The target is a CheW-like domain-containing protein.

Target sequence: MDQQELQHLITVSTGFIDAYIIECHQQVPMLLPQNIVLSAMDVKNGIKHIEWHDVKLPVYSIHNEIDSRAVALVIESEDISQRFALMCKSMPVSVRLRISEVVDENEDIQESLKHPTVFKYVRMDNQRYHVPNLQYIQDSLHL

Starting minibinder sequence: MSRRRAIGLLALWTIAFSIRRARRAKLTPEQEEEVIDSFAEDIYESGAVDIDGEVLDFMRGFKDEAVRRLAERLEEYLRRR

Predicted structure:
Amino acid sequence: MDQQELQHLITVSTGFIDAYIIECHQQVPMLLPQNIVLSAMDVKNGIKHIEWHDVKLPVYSIHNEIDSRAVALVIESEDISQRFALMCKSMPVSVRLRISEVVDENEDIQESLKHPTVFKYVRMDNQRYHVPNLQYIQDSLHL
Amino acid sequence: MSRRRAIGLLALWTIAFSIRRARRAKLTPEQEEEVIDSFAEDIYESGAVDIDGEVLDFMRGFKDEAVRRLAERLEEYLRRR
Repeated sequence: MDQQELQHLITVSTGFIDAYIIECHQQVPMLLPQNIVLSAMDVKNGIKHIEWHDVKLPVYSIHNEIDSRAVALVIESEDISQRFALMCKSMPVSVRLRISEVVDENEDIQESLKHPTVFKYVRMDNQRYHVPNLQYIQDSLHL
Repeated sequence: MSRRRAIGLLALWTIAFSIRRARRAKLTPEQEEEVIDSFAEDIYESGAVDIDGEVLDFMRGFKDEAVRRLAERLEEYLRRR
């Protein structure tokens, strides 16, 4: 039995989600559940594909840094063939989200922040984040 | 969850992929059903995730049978009132 996966289920049933906060270029930070991030790898910035467990995964970048190194996060998908890597500036920050304190943010969204990669903006503790539209990203990668 | 749809989606992703991976832990069908029943009850009674038709439709669209069975259990709780 995978104790980590059971712990994730128990956490949700008590009203919390263990998530990552991921910094984005010209966008509020992204939120992803920790259990859909399968791996984090230090990689060369700008690569279009990574190899993970003998599978070649396409890369989608959410940063615009010119550093030579970046972090690739392998993202789970319902269909294993639709897994991809998210290219990030640095390692994500772990956070435990209290579900009752996270609400959709629908007003006062600047036009410059609106983007099809965003499913919804949210507010928690007077900070704004977004939940990504993973399907849009997968479509953009032709998955 | 009219005001908490986004966090509900994150919760759904957590649930769906955790169940899928737990199944690979070689649970018997009976053990899997017990986990699904217990988890559905806890989610429903806690009120932590607003369960509505949109969420249930999203869950029923999953290819993973365990996720679809969880949706069936949650829908049963909603119908009981």

Every structure and outcome here is a computer prediction, with no laboratory measurement behind it.

The first mutant changes the binder's arginine 5 to lysine and isoleucine 15 to phenylalanine, both in its first helix. Arg5 makes a backbone hydrogen bond to the target's Asp104, and Ile15 rests on the target's Leu9 and Val12. If we introduce both replacements, we see tighter predicted binding, and this becomes the best design so far. Lys5 keeps the bond, which needs no particular side chain, and also lies against the target's Lys120. Phe15 retains only the Leu9 contact. Either replacement could be responsible.

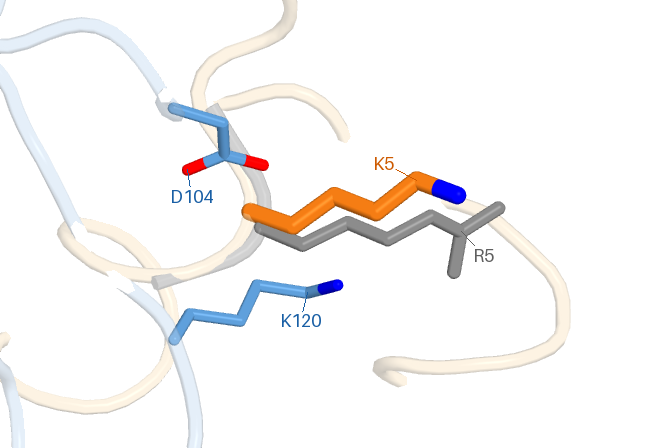
Arginine 5 to lysine beside Asp104 and Lys120, with the old side chain gray, the new one orange and target residues blue. These views use one predicted model apiece and draw its polar contacts as dashes; the text follows the consensus of the predictions, so the two can differ.

The next mutant changes arginine 4 to lysine and threonine 14 to arginine. Arg4, in the opening loop, leans on the target's Val103, while Thr14 touches Val12 and bonds through its backbone to Asn35. Following these replacements, the modelled complex is less stable, and both are set aside. Arg14 adds a hydrogen bond to the target's Phe16 backbone, but Lys4 only grazes its neighbours. Contacts lost elsewhere, including a salt bridge from binder Arg20 to target Glu76, may outweigh the gain.

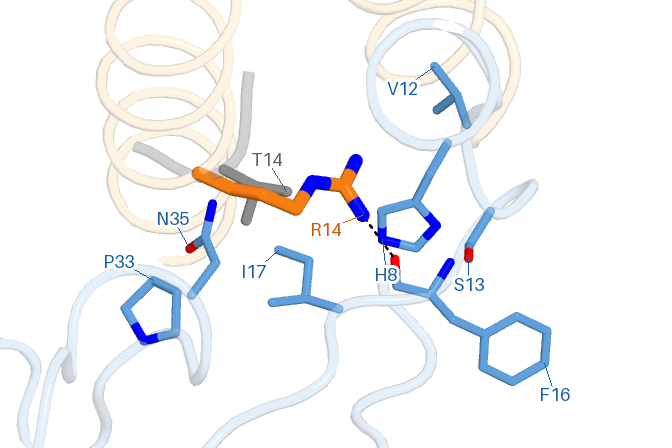
Threonine 14 to arginine, near the target's Val12, Phe16 and Asn35.

Arginine 4 to glycine is paired with glutamate 54 to asparagine. Arg4 contacts the target's Val103, and Glu54, in the third helix, brushes Phe119 and Lys120. With these in place, the binder is predicted to underperform the best design so far. No reliable bound arrangement emerges. Glycine may loosen the loop, and asparagine removes a negative charge near the target's Lys120.

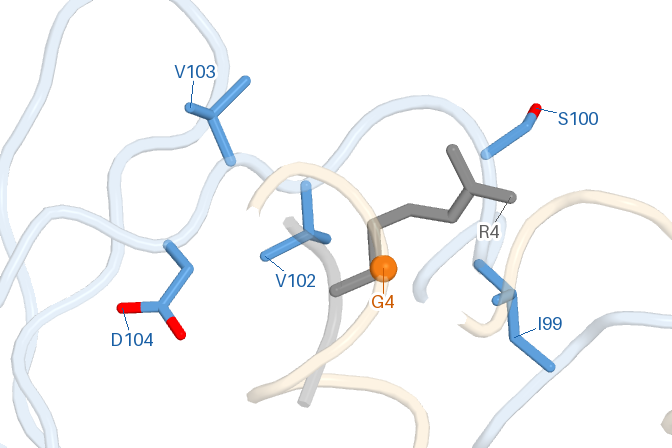
Arginine 4 to glycine, beside target residues Ile99, Ser100, Val103 and Asp104.

Another mutant changes phenylalanine 17 to arginine and aspartate 64 to lysine. Phe17 lies across the target's Ile36, Glu76, Ser77 and Glu78, and the backbone of Asp64 bonds to Glu78. Carrying both, the binder forms a far weaker predicted interaction, and its placement is uncertain. Positive charges might seem suited to this acidic loop, but arginine probably cannot replace the ring's broad nonpolar surface. Lys64 may also contribute.

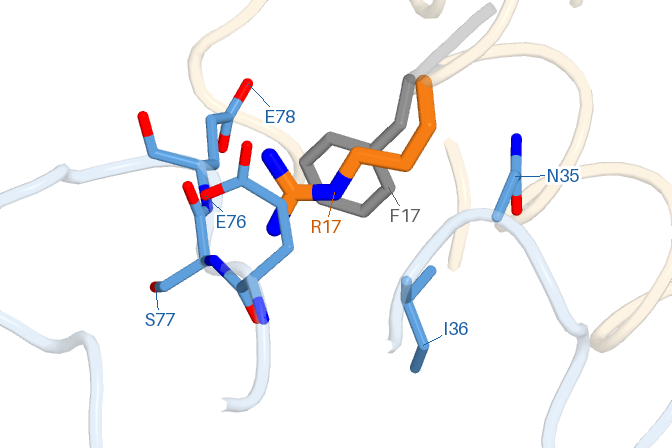
Phenylalanine 17 to arginine, overlaid on the earlier design's pose, with the target's Ile36, Glu76, Ser77 and Glu78.

Next come isoleucine 43 to valine and alanine 48 to glutamate. Ile43, in the second helix, just reaches the target's Val12, and Ala48, in a loop, sits on Ile99. If we introduce them, we see looser predicted binding. Val43 has no lasting target contact, and Glu48 shifts to the target's Ser100. A charged group plausibly suits the nonpolar Ile99 less well than a methyl does.

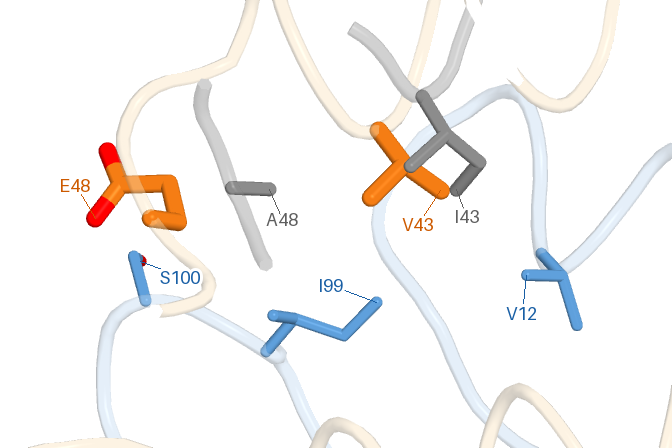
Alanine 48 to glutamate and isoleucine 43 to valine, with the target's Val12, Ile99 and Ser100.

Arginine 4 to lysine and threonine 14 to arginine now return with glutamate 34 to glutamine. Arg4 and Thr14 touch the target as before, while Glu34, in the second helix, has no persistent contact. Following all three replacements, the modelled complex is more stable, and this becomes the best design so far. Lys4 bonds to the target's backbone at Ile99, Ser100 and Val102, and Arg14 to that of Phe16. Since the pair alone fared worse, Gln34 makes the difference in this setting. It only skims the target's Leu6 and Ile10, so contacts explain little, though a neutral amide may sit more comfortably there than a charge.

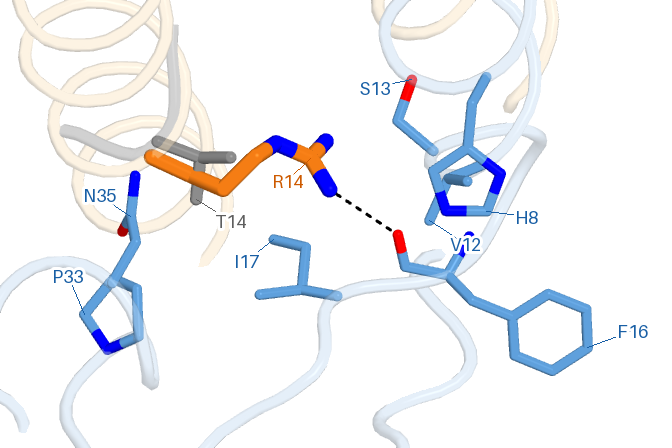
Threonine 14 to arginine, among the target's Ser13, Phe16 and Asn35.

The following mutant changes leucine 27 to methionine and phenylalanine 39 to methionine. Leu27, in a loop, rests on the target's Met1, and Phe39 lightly touches Leu9. With these in place, the binder is predicted to fall far short of the best design so far. Met27 still meets Met1 and Met39 reaches Ser13, but the binder's Ala25 and Ser38 lose their target contacts. Flexible methionines may brace this region poorly, although the contacts hardly explain so large a drop.

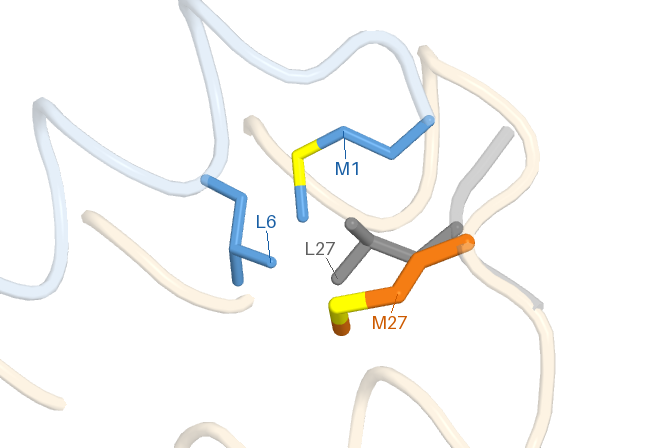
Leucine 27 to methionine, beside the target's Met1 and Leu6.

Lysine 5 to glutamine is combined with alanine 25 to leucine. Lys5 bonds through its backbone to the target's Asp104, while Ala25, ending the first helix, nestles against Met1 and shares a backbone bond with it. Carrying these, the binder forms a much weaker predicted interaction, with no dependable pose. Glutamine could in principle keep the backbone bond, so crowding by leucine is a plausible, unproven cause.

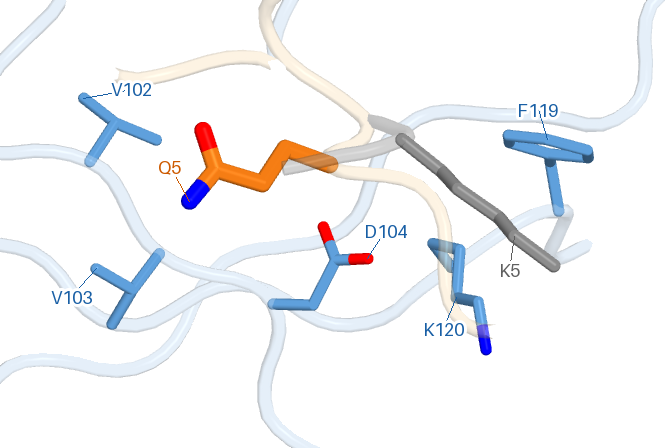
Lysine 5 to glutamine, overlaid on the earlier design's pose, near the target's Asp104 and Lys120.

One mutant changes leucine 10 to threonine, alanine 22 to valine and lysine 63 to arginine. Leu10 fits against the target's Leu31, Pro33 and Val131, Ala22 grazes Met1 and Leu9, and Lys63 holds Glu78 by packing and a backbone bond. If we introduce all three, we see far looser predicted binding. The binder finds no clear position. Short, polar threonine probably covers the hydrophobic patch poorly, and both threonine and valine are less favourable in helices than the residues they replace.

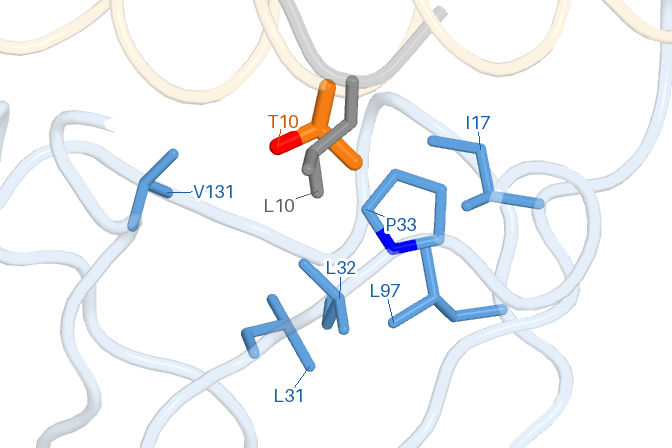
Leucine 10 to threonine, facing the target's Leu31, Pro33 and Val131.

Tryptophan 13 to glutamine comes with serine 46 to threonine. Trp13 spreads over the target's Leu32, Pro33, Ile36, Val131, Pro132 and Leu134, and Ser46 touches Ile99. Following these replacements, the modelled complex is far less stable. Its geometry is unresolved, but losing the large indole ring from such a nonpolar surface seems a likelier cause than adding a methyl at position 46.

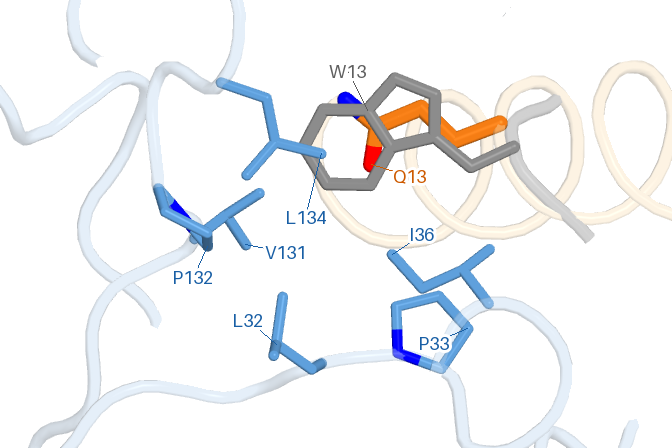
Tryptophan 13 to glutamine, with the target's Pro33, Ile36, Val131, Pro132 and Leu134.

Two loop positions change next, alanine 48 to phenylalanine and phenylalanine 62 to asparagine. Ala48 contacts the target's Ile99, and Phe62 lies on Glu78. With both in place, the binder is predicted to underperform the best design so far. Phe48 finds no partner beyond Ile99, Asn62 scarcely reaches Glu78, and the binder's Lys63 lets go of that glutamate. The ring at position 62 may help hold its loop against the target.

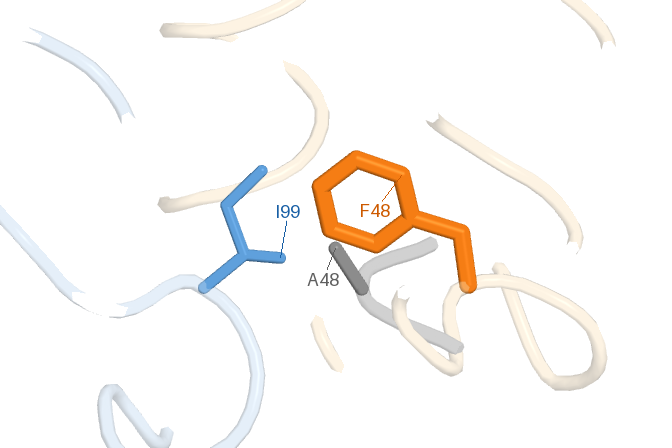
Alanine 48 to phenylalanine, next to the target's Ile99.

A further mutant changes lysine 4 to arginine and aspartate 42 to glutamate. Lys4 bonds to the target's backbone at Ile99, Ser100 and Val102, while Asp42 touches Thr14 and bonds to the Gly15 backbone. Carrying these, the binder forms a far weaker predicted interaction. Arg4 keeps only the Ser100 bond, and Glu42 merely brushes the target's loop. Both charges are preserved, which suggests that side-chain length and shape matter at one or both sites.

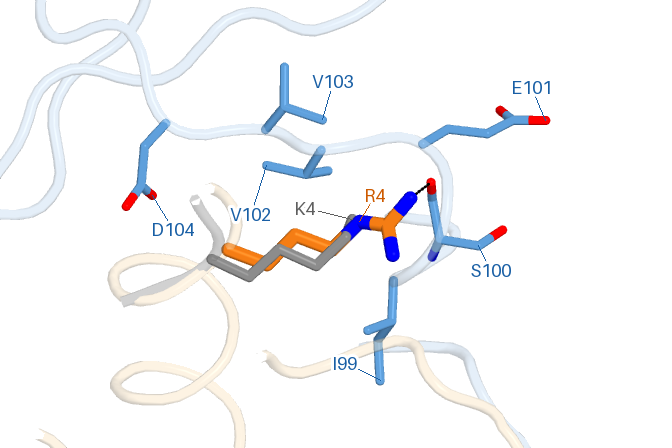
Lysine 4 to arginine, beside the target's Ile99, Ser100, Val102 and Val103.

Lysine 26 to glycine is tried with phenylalanine 39 to tyrosine. Lys26, in the loop after the first helix, grazes the target's Met1, and Phe39 grazes Leu9. If we introduce them, we see tighter predicted binding, and this becomes the best design so far. Gly26 forms a backbone bond with Met1, perhaps because glycine lets the loop turn more freely, and Tyr39 settles on the target's Val12. The gain comes even though the binder's Lys4 loses its bonds to Ile99 and Val102.

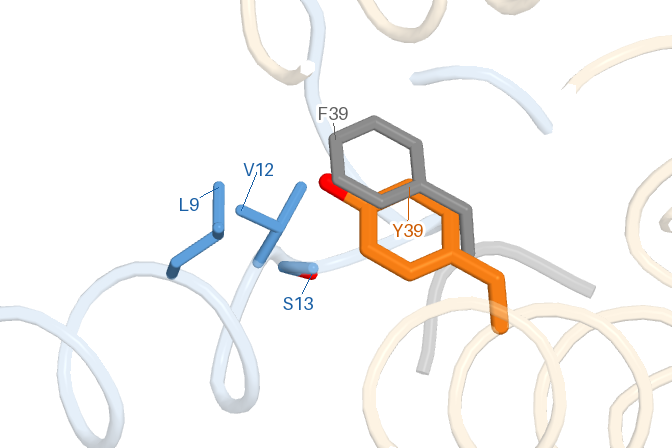
Phenylalanine 39 to tyrosine, near the target's Leu9, Val12 and Ser13.

Early in the first helix, alanine 6 to glycine joins leucine 9 to phenylalanine. Ala6 touches the target's Lys120 and bonds through its backbone to Asp104, while Leu9 contacts Phe119 and Val131. Following these replacements, the modelled complex is more stable, and both are kept. Gly6 preserves the bond, and Phe9 lies against the target's Phe119 and Lys120. Removing the methyl may make room for the ring, though neither change is tested alone.

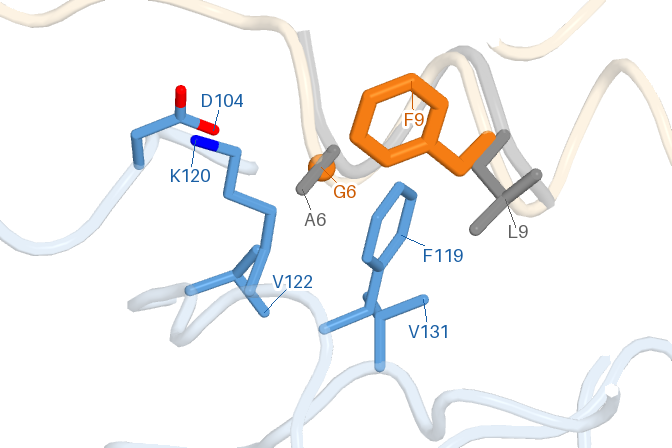
Alanine 6 to glycine and leucine 9 to phenylalanine, with the target's Asp104, Phe119 and Lys120.

Another mutant changes isoleucine 7 to leucine and alanine 25 to leucine. Ile7 sits among the target's Ile17, Ile99 and Val102, and Ala25 now only skims Met1. With these in place, the binder is predicted to do far worse than the best design so far. Leu7 trades Ile17 for Leu97, Leu25 meets the target's Glu5, and the binder's Gly26, Leu27 and Gln31 all lose Met1. Extra bulk at position 25 may disturb that cluster, though the altered branching at position 7 could matter too.

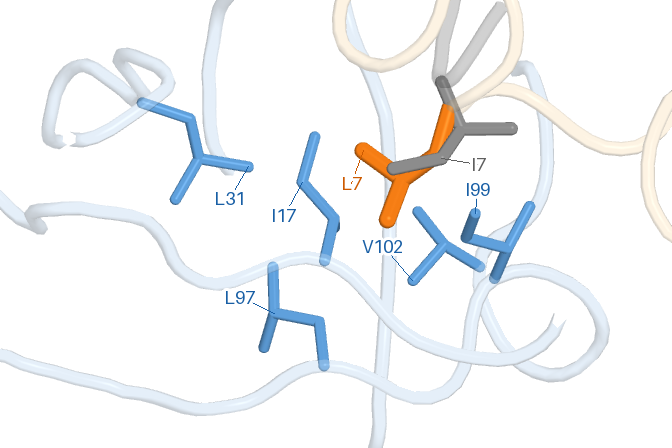
Isoleucine 7 to leucine, among the target's Ile17, Leu97, Ile99 and Val102.

Isoleucine 7 to leucine and alanine 25 to leucine are then combined with tryptophan 13 to glutamine. Ile7 and Ala25 start from the same contacts, and Trp13 covers the target's Pro33, Val131, Pro132 and Leu134. Carrying all three, the binder forms a far weaker predicted interaction than the best design so far. Gln13 keeps only Pro33, Leu7 loses steady contact, and the binder's Arg3 releases the target's Asp104. Reduced hydrophobic coverage is a likely factor, but the two leucines already fare badly without the glutamine.

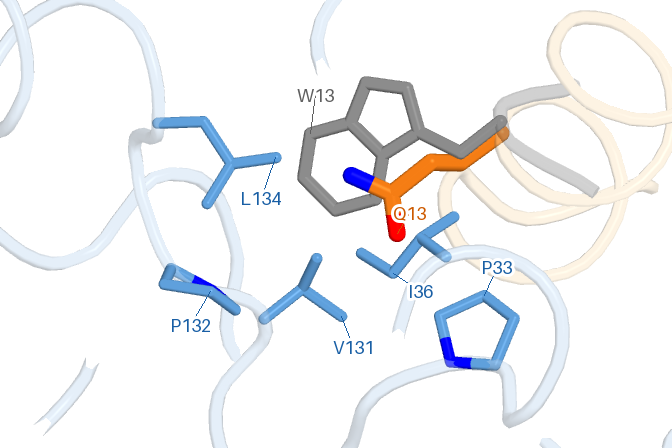
Tryptophan 13 to glutamine, facing the target's Pro33, Val131, Pro132 and Leu134.

The best design overall is the mutant that introduces Gly6 and Phe9, and it also carries Lys4, Lys5, Arg14, Phe15, Gly26, Gln34 and Tyr39. Its interface is modelled with confidence, and it is predicted to bind far better than the starting design.

Final sequence: MSRKKGIGFLALWRFAFSIRRARRAGLTPEQEEQVIDSYAEDIYESGAVDIDGEVLDFMRGFKDEAVRRLAERLEEYLRRR

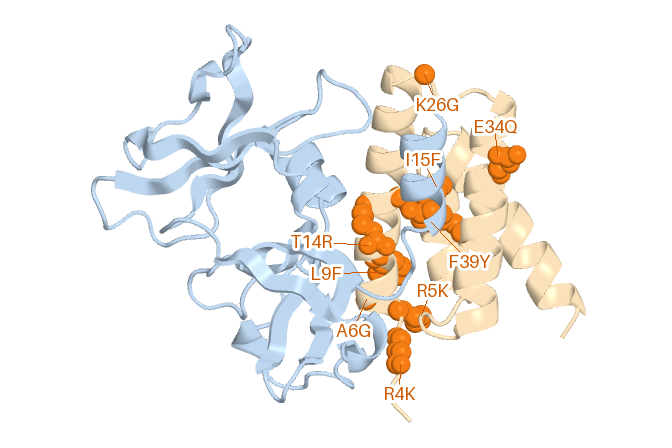
The final complex, with the target pale blue, the binder pale orange and side chains that differ from the start as orange spheres.

The predictions favour a first helix that presents well-fitted hydrophobic side chains: Ile7 to the target's Ile17, Ile99 and Val102, Phe9 to Phe119, Leu10 and Trp13 to the patch around Pro33 and Val131, and Phe17 to Ile36 and the adjoining acidic loop. Around this core, binder positions 3, 5 and 6 make backbone bonds to the target's Asp104, Arg14 reaches the target's backbone, and Arg20 pairs with Glu76. At the edges, the favoured binder has lysine at 4, small residues at 25 and 26, neutral glutamine at 34, a short aspartate at 42 and aromatic rings at 39 and 62.

Because the replacements come in groups, most individual preferences remain inferences. On that footing, the predictions argue against polar or charged residues at binder positions 10, 13 and 17, against added bulk at 25 or 48, and against assuming that a chemically similar side chain will fit equally well.